# Designing a nanobody against a bacterial UDP-glucose 6-dehydrogenase

The target is a bacterial UDP-glucose 6-dehydrogenase, or possibly just one domain of it. This enzyme oxidizes UDP-glucose to UDP-glucuronic acid.

Target sequence: MGKNLKGKTLGVLGLSFKPNTDDLRDAPSIKIINMLGEKGAKIRAFDPVAMPRASKLLKNVVYCKNSEETAKDADALLIVTEWNEFGQLNLGRIKKLMKRPIIFDGRNIYNPQEVRKLGFIYKGIGR

The site spans a helical stretch (D26 to K39), nearby strand residues such as L78 and F104, and loops that include G106, R107 and I125. The binder is a nanobody of 113 residues, numbered sequentially along the chain rather than by an antibody scheme.

Starting binder: DVQLQASGGGSVQAGGSLRLSCVASQNLAGALLVGWYRQVPGSQRERVALIVFFLTSYAGSVEGRFTISRDNAKNSIYLQMNNLKPEDSAVYYCRALSDGDYWGQGTQVTVSS

Co-folded model of the target and the binder:
Amino acid sequence: MGKNLKGKTLGVLGLSFKPNTDDLRDAPSIKIINMLGEKGAKIRAFDPVAMPRASKLLKNVVYCKNSEETAKDADALLIVTEWNEFGQLNLGRIKKLMKRPIIFDGRNIYNPQEVRKLGFIYKGIGR
Amino acid sequence: DVQLQASGGGSVQAGGSLRLSCVASQNLAGALLVGWYRQVPGSQRERVALIVFFLTSYAGSVEGRFTISRDNAKNSIYLQMNNLKPEDSAVYYCRALSDGDYWGQGTQVTVSS
């Protein structure tokens, strides 16, 4: 990911601090989205629960109805919360929807070797 | 539960350097946010340096002088502090945000003029 993200669309999966809550107190998603937006990125986001609260805190985010809509035409997909449904995505289908098959996995929910075998560029936290 | 143990504080003359270390009791592979905060008595704890995802963020007062790093193989977070000033004197706390929000117990940094 370059220093300037102008013209890039990033899909963010997960907004809450942890699964099964809409808690946004000190949530990394808020900092991540703000920092990416400062670099010029367009942000599309999906969280099963926290989007109503997040929309009150974040500007200039397109909220999507599901993971596939979030991935459509995205230059990268960023996993921020380890919701169980994100681990169960059909990554082959996700790859076909994306502009570039890049996953940044902030919660290490995927096996790197399996994701790379599907043709993704994959980066986890510390792996 | 993750235990964070901060160390490396001490007394140093203005212009000097210190390196803070924070060692976690368990693997921090899922920690999306790690960082350092500091607190002077009577004030709120303030952000010093964070690694959030693949991004770093520094307080303006320390940018160019402090460098945060993380070594996941050693379950450690570091803060290299150069060109220290008396106003950097504080208790420094490490933080890791993973399956929970974990804080170290703090390490005192004292910078003499």

Every structure and outcome here is a computed prediction, and none comes from an experiment.

At the start, the binder's CDR1 loop meets the target's P28, G106 and R107. CDR2 lies across the helix and strands, while CDR3 reaches the target's F17, P28 and R107. Each candidate carries mutations in the binder and is compared with the template, the best design so far.

## CDR1 against the target's loops

Is predicted binding to the target lower or higher after L32F?

Result: Lower. In the template, the binder's L32 rests against the target's P28, G106 and R107. The candidate has no reliable pose, so we can only infer that a rigid ring fits this space less well than leucine.

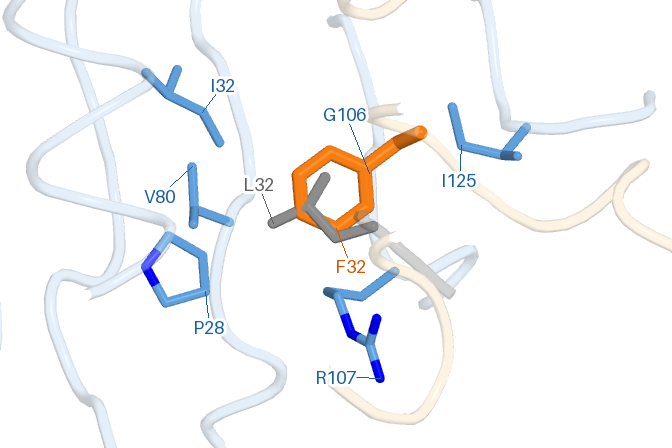
L32F near the target's P28, G106 and R107, with the old side chain gray, the new one orange and target residues blue. In every panel, a dashed line is a polar contact in that particular model; the discussion ignores those that don't recur across predictions.

Is L32V+D101E predicted to weaken or strengthen binding?

Result: It weakens it. Valine shortens the side chain at 32, while glutamate lengthens one that only grazes the target's F17. Again no dependable pose emerges. Position 32 may need leucine's particular shape, but either mutation could be responsible.

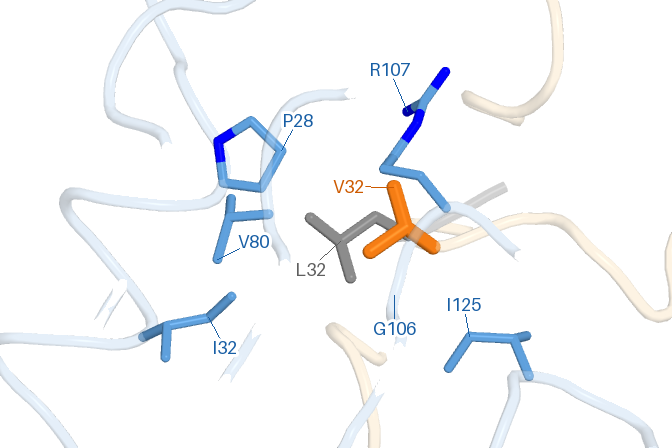
L32V beside the target's P28, V80, G106 and R107.

## CDR2 on the helix and strands

What is your best estimate: does L55K+D99G strengthen, weaken or preserve binding?

Result: It weakens it greatly, by this prediction, and the candidate cannot be placed with confidence. The binder's L55 lies on the target's M35 and L36, an oily surface where lysine's charge would be costly to bury. D99 only brushes the target's R107, though glycine could also loosen CDR3.

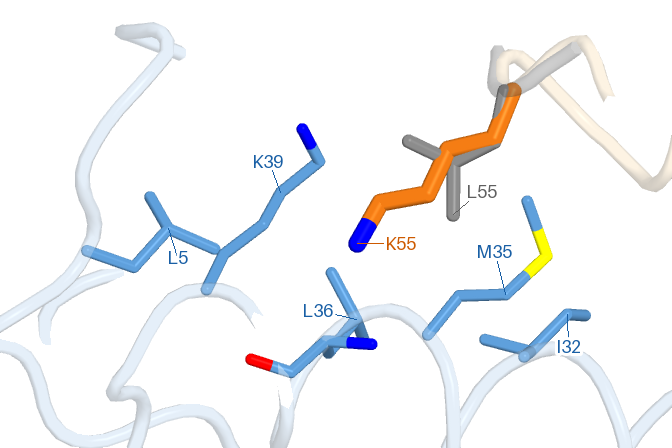
L55K, overlaid on the template's pose, near the target's I32, M35 and L36.

Is modelled binding lower or higher after F54G+L55H?

Result: Much lower. Glycine removes the ring that sits on the target's M1 and F104, and histidine brings a polar group to the position facing the target's M35 and L36. With no trustworthy pose, lost hydrophobic packing is a likely explanation that we cannot check.

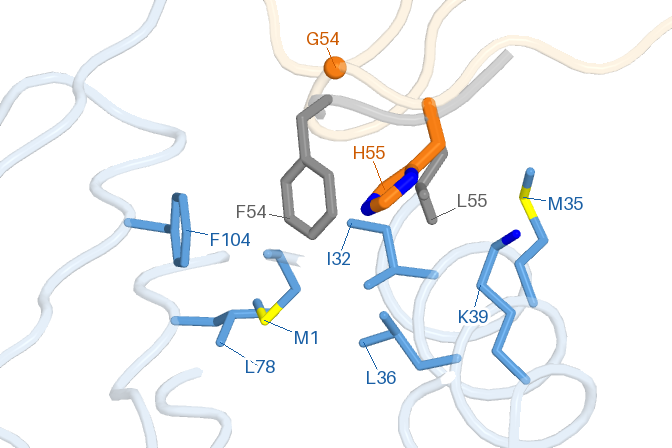
F54G+L55H, overlaid on the template's pose, with the target's M1, M35, L36 and F104.

Should we expect G30V+F53D to weaken or strengthen binding?

Result: A large weakening is predicted, with no credible pose. The binder's F53 nestles among the target's I32, L78, F104, G106 and I125, a poor setting for a charged aspartate. G30 only skims the target's G106 and N108, but valine might restrict the loop's backbone, so both mutations are suspects.

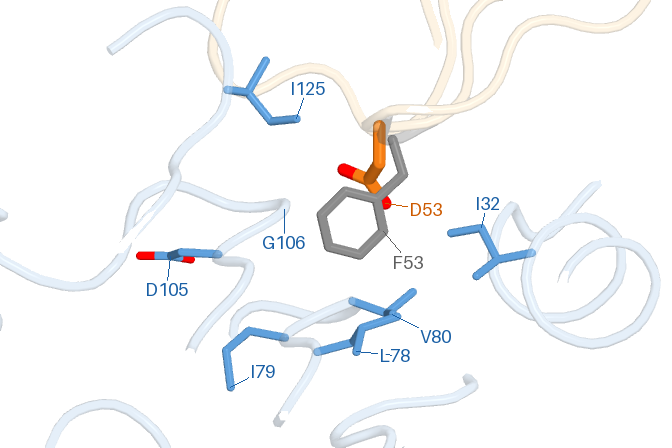
F53D, overlaid on the template's pose, among the target's I32, L78, G106 and I125.

Would you estimate that L50Y strengthens, weakens or preserves binding?

Result: It strengthens it, by this prediction, and becomes the template. Both residues lie against the target's K31, but tyrosine offers a flat face that may better suit lysine's long side chain.

The surroundings shift too. The binder's L33 now touches the target's K31, and its L55 reaches the target's I32. The binder's R47 no longer sits near K31, probably easing repulsion between positive charges, although its F53 gives up the target's I125.

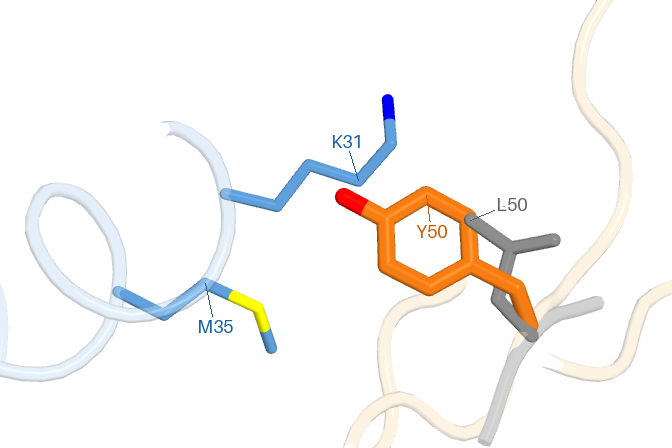
L50Y beside the target's K31 and M35.

## CDR3 and the CDR2 side chains

Is predicted binding lower or higher after Y50W+L97S?

Result: Lower. Tryptophan still lies on the target's K31. Where leucine covered the target's F17 and P28, however, serine barely reaches F17 and D26. Elsewhere the binder's L55 loses the target's I32, while its G30 gains a backbone hydrogen bond to the target's R107. Serine may be too short, though tryptophan's bulk could also matter.

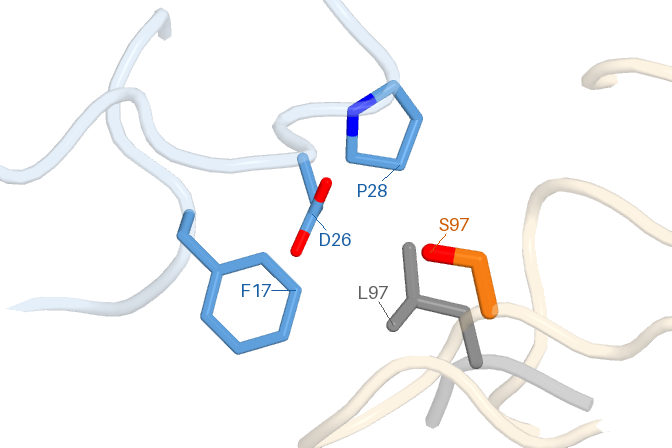
L97S near the target's F17, D26 and P28.

Does G100N weaken or strengthen binding in the model?

Result: Neither; predicted binding is steady, and the template stays. Glycine has no lasting contact, whereas asparagine forms a hydrogen bond with the target's K18. Why no gain? An exposed hydrogen bond often just replaces one with water, which may be the case here.

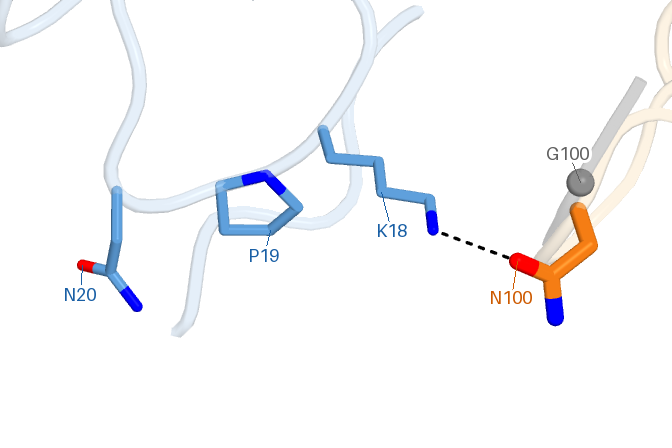
G100N beside the target's K18, P19 and N20.

What is your estimate for L55F+L97P: stronger, weaker or preserved binding?

Result: Far weaker, by this prediction, and without a reliable pose. Phenylalanine brings a broad ring to where leucine fits against the target's I32, M35 and L36. Proline replaces the leucine on the target's F17 and P28 and constrains the CDR3 backbone. Either could disrupt the fit.

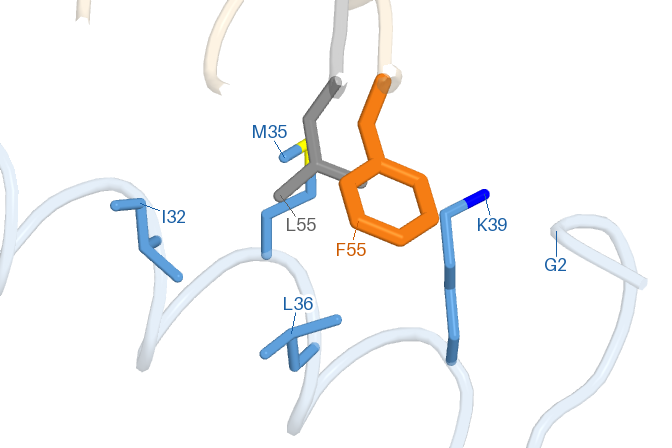
L55F near the target's I32, M35, L36 and K39.

Is computed binding lower or higher after L33F+F54L?

Result: Much lower. The binder's position 33 still touches the target's K31, and its position 54 keeps the target's F104 while adding K123. The binder's L55 does slip off the target's I32, but these modest changes do not readily explain so large a drop.

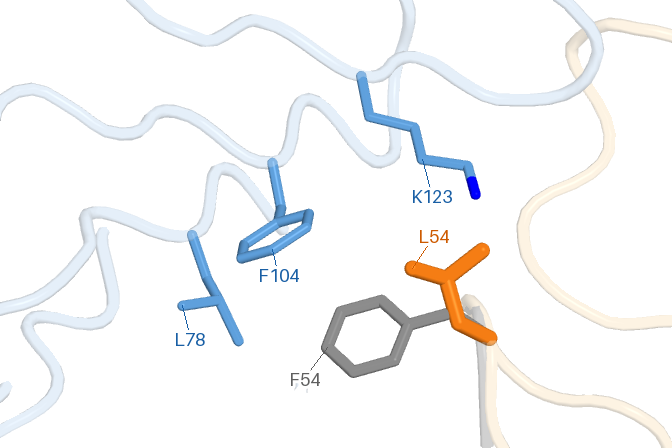
F54L with the target's L78, F104 and K123.

Is L97Q+G100N expected to weaken or strengthen binding?

Result: The prediction is stronger binding, and both mutations enter the template. Glutamine gives up leucine's contact with the target's F17, but stays on P28 and hydrogen bonds to the backbone of D26. It appears to combine reach with a useful polar tip, which neither serine nor proline offers.

N100 hardly touches the target's K18, and G100N alone made no real difference, so L97Q is the likelier contributor. The binder also gains a backbone hydrogen bond from G30 to the target's R107, and its V52 meets the target's M35.

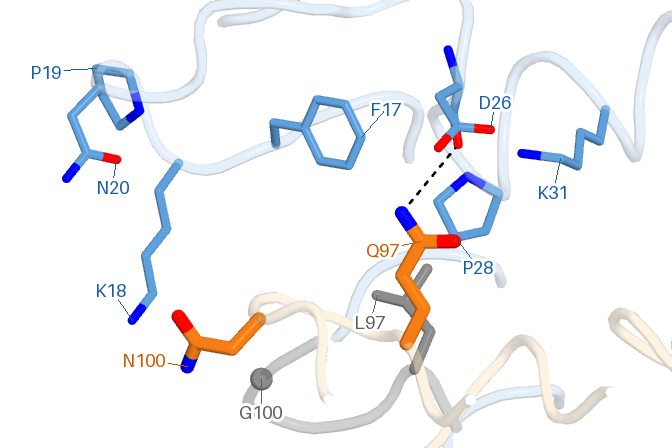
L97Q+G100N with the target's F17, K18, D26 and P28.

By your best estimate, does F54V+D99R strengthen, weaken or preserve binding?

Result: It weakens it, as predicted here. Arginine turns a like-charge encounter with the target's E82 into a salt bridge, which looks attractive. But F54 covers the target's F104, D105 and K123 through I125, whereas valine merely grazes M1. The binder's G30 also loses its hydrogen bond. The lost packing plausibly outweighs the improved charge pairing.

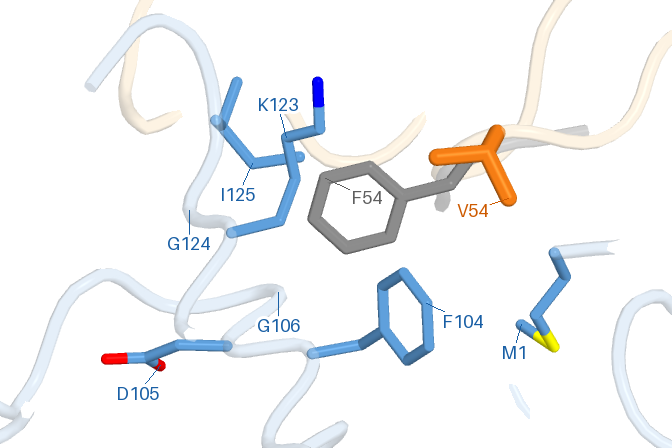
F54V near the target's M1, F104, K123 and I125.

## The helix face and the CDR1 rim

Is predicted binding lower or higher after L55I?

Result: Much lower. Isoleucine has the same atoms as leucine but branches closer to the backbone. It keeps the target's M35 and L36 and loses I32. Farther away, the binder's V52 and Q97 leave the target's P28, and its G30 loses the bond to the target's R107. This single mutation suggests that shape at 55 affects how the whole binder sits.

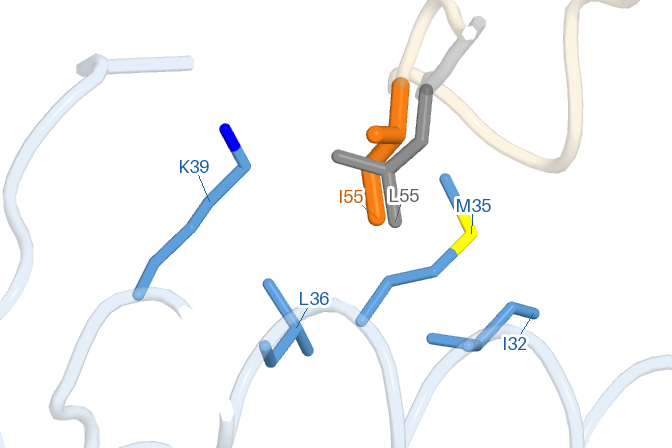
L55I against the target's I32, M35, L36 and K39.

Does A29F+A31F weaken or strengthen modelled binding?

Result: It strengthens it, and the pair joins the template. A29 barely reaches the target's N108 and I125, whereas F29 lies against I125, a natural hydrophobic partner. The binder's F53 also picks up the target's M1. Position 31 has no steady contact before or after. The new packing at 29 is the visible explanation, but an indirect effect of F31 remains possible.

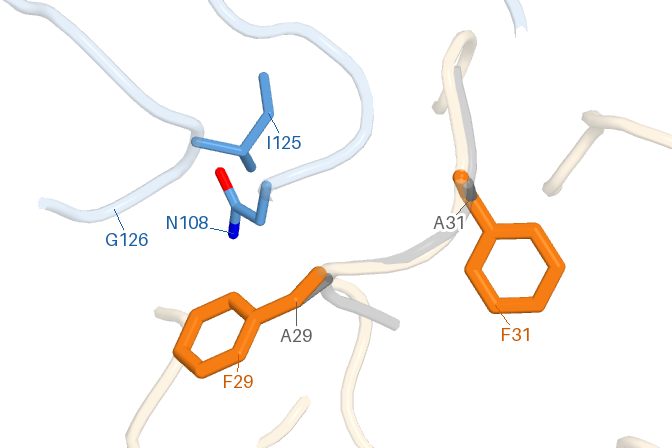
A29F+A31F near the target's N108, I125 and G126.

Would you estimate that L32V+Y50L strengthens, weakens or preserves binding?

Result: It weakens it greatly, by this prediction. Valine keeps the target's P28 and G106 but no longer reaches V80 or R107. Leucine at 50 still touches the target's K31, yet undoes an earlier improvement. Both changes probably contribute, and a new contact between the binder's N72 and the target's G126 does not rescue the candidate.

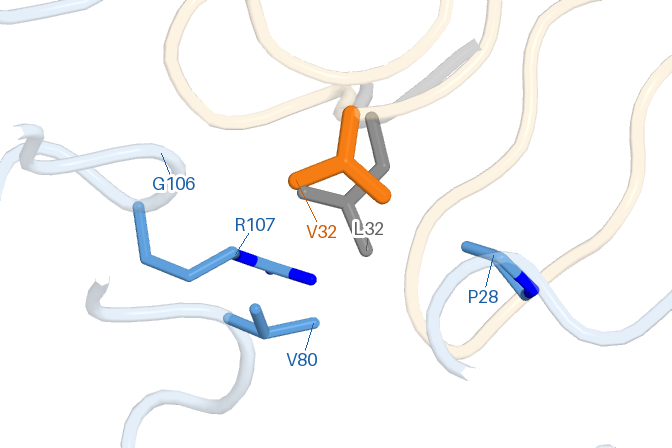
L32V with the target's P28, V80, G106 and R107.

Is expected binding lower or higher after F29L+L55F?

Result: Lower. Leucine at 29 still meets the target's I125. Phenylalanine at 55 retains the target's M1, M35, L36 and K39 but misses I32, and the binder's F53 loses the target's V80. The ring may fit the helix less closely, although the smaller residue at 29 could share the blame.

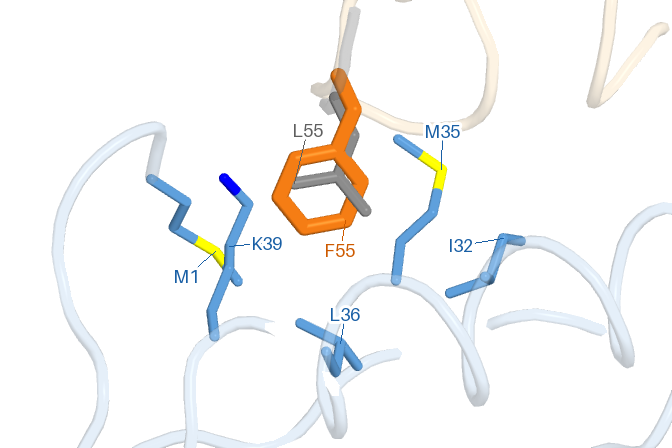
L55F beside the target's M1, I32, M35, L36 and K39.

Is Y50L+L55I predicted to weaken or strengthen binding?

Result: It weakens it greatly. Position 50 no longer holds the target's K31, and position 55 drops the target's M1, I32 and K39, keeping only M35 and L36. Both mutations thus appear to loosen the grip on the same helix.

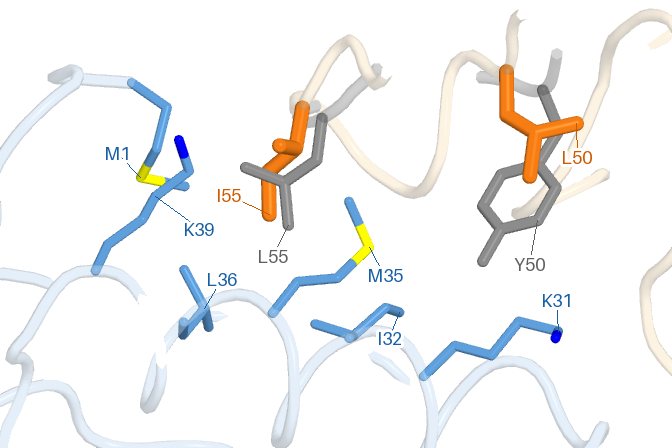
Y50L+L55I along the target's K31, I32, M35 and L36.

What is your estimate for L55I alone on this template: stronger, weaker or preserved binding?

Result: Far weaker, by this prediction. Isoleucine again keeps the target's M35 and L36 while losing M1, I32 and K39, and the binder's F53 also leaves M1. Neither tyrosine at 50 nor the added CDR1 rings compensate, which points again to leucine's shape.

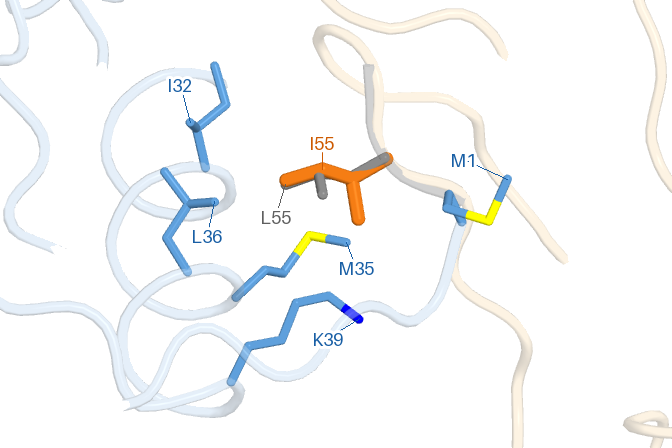
L55I among the target's M1, I32, M35, L36 and K39.

## What the target wants from a binder

The best design carries A29F+A31F+L50Y+L97Q+G100N. Its predicted binding is far better than that of the starting design, though the modelled interface is only moderately certain.

Final binder: DVQLQASGGGSVQAGGSLRLSCVASQNLFGFLLVGWYRQVPGSQRERVAYIVFFLTSYAGSVEGRFTISRDNAKNSIYLQMNNLKPEDSAVYYCRAQSDNDYWGQGTQVTVSS

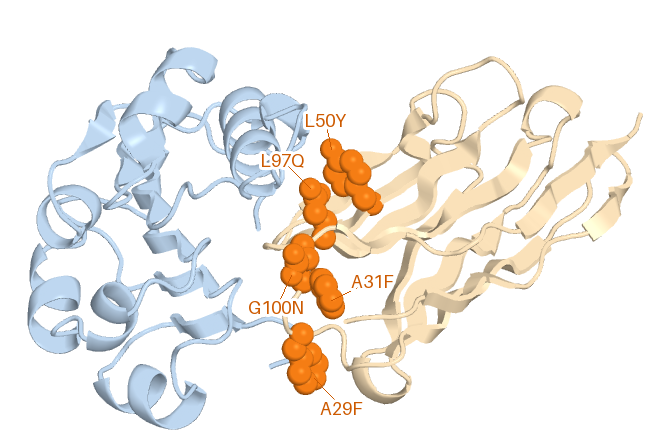
The final complex, with the target pale blue, the binder pale orange and side chains that differ from the start as orange spheres.

The predictions favor a hydrophobic CDR2 at the center. The binder's F53 sits among the target's I32, L78, V80 and F104, its F54 spreads over the strand residues, and its L55 fits the helix at I32, M35 and L36. The case for leucine at 55 is the clearest, since even isoleucine fares badly. The case for the two rings rests on paired mutations.

Around that center, the predictions favor tyrosine at 50 against the target's K31, and leucine at 32 between the target's P28 and R107. They also point to phenylalanine at 29 on the target's I125, and to glutamine at 97 reaching the target's P28 and D26 backbone. The binder's R95 adds a salt bridge to D26, though no candidate tests it. F31 and N100 have no demonstrated role of their own.

The modelled outcomes argue against putting charge into the hydrophobic center, shrinking its rings, or treating similar hydrophobic residues as interchangeable. They also give little reason to trade close packing for a hydrogen bond or salt bridge at the rim.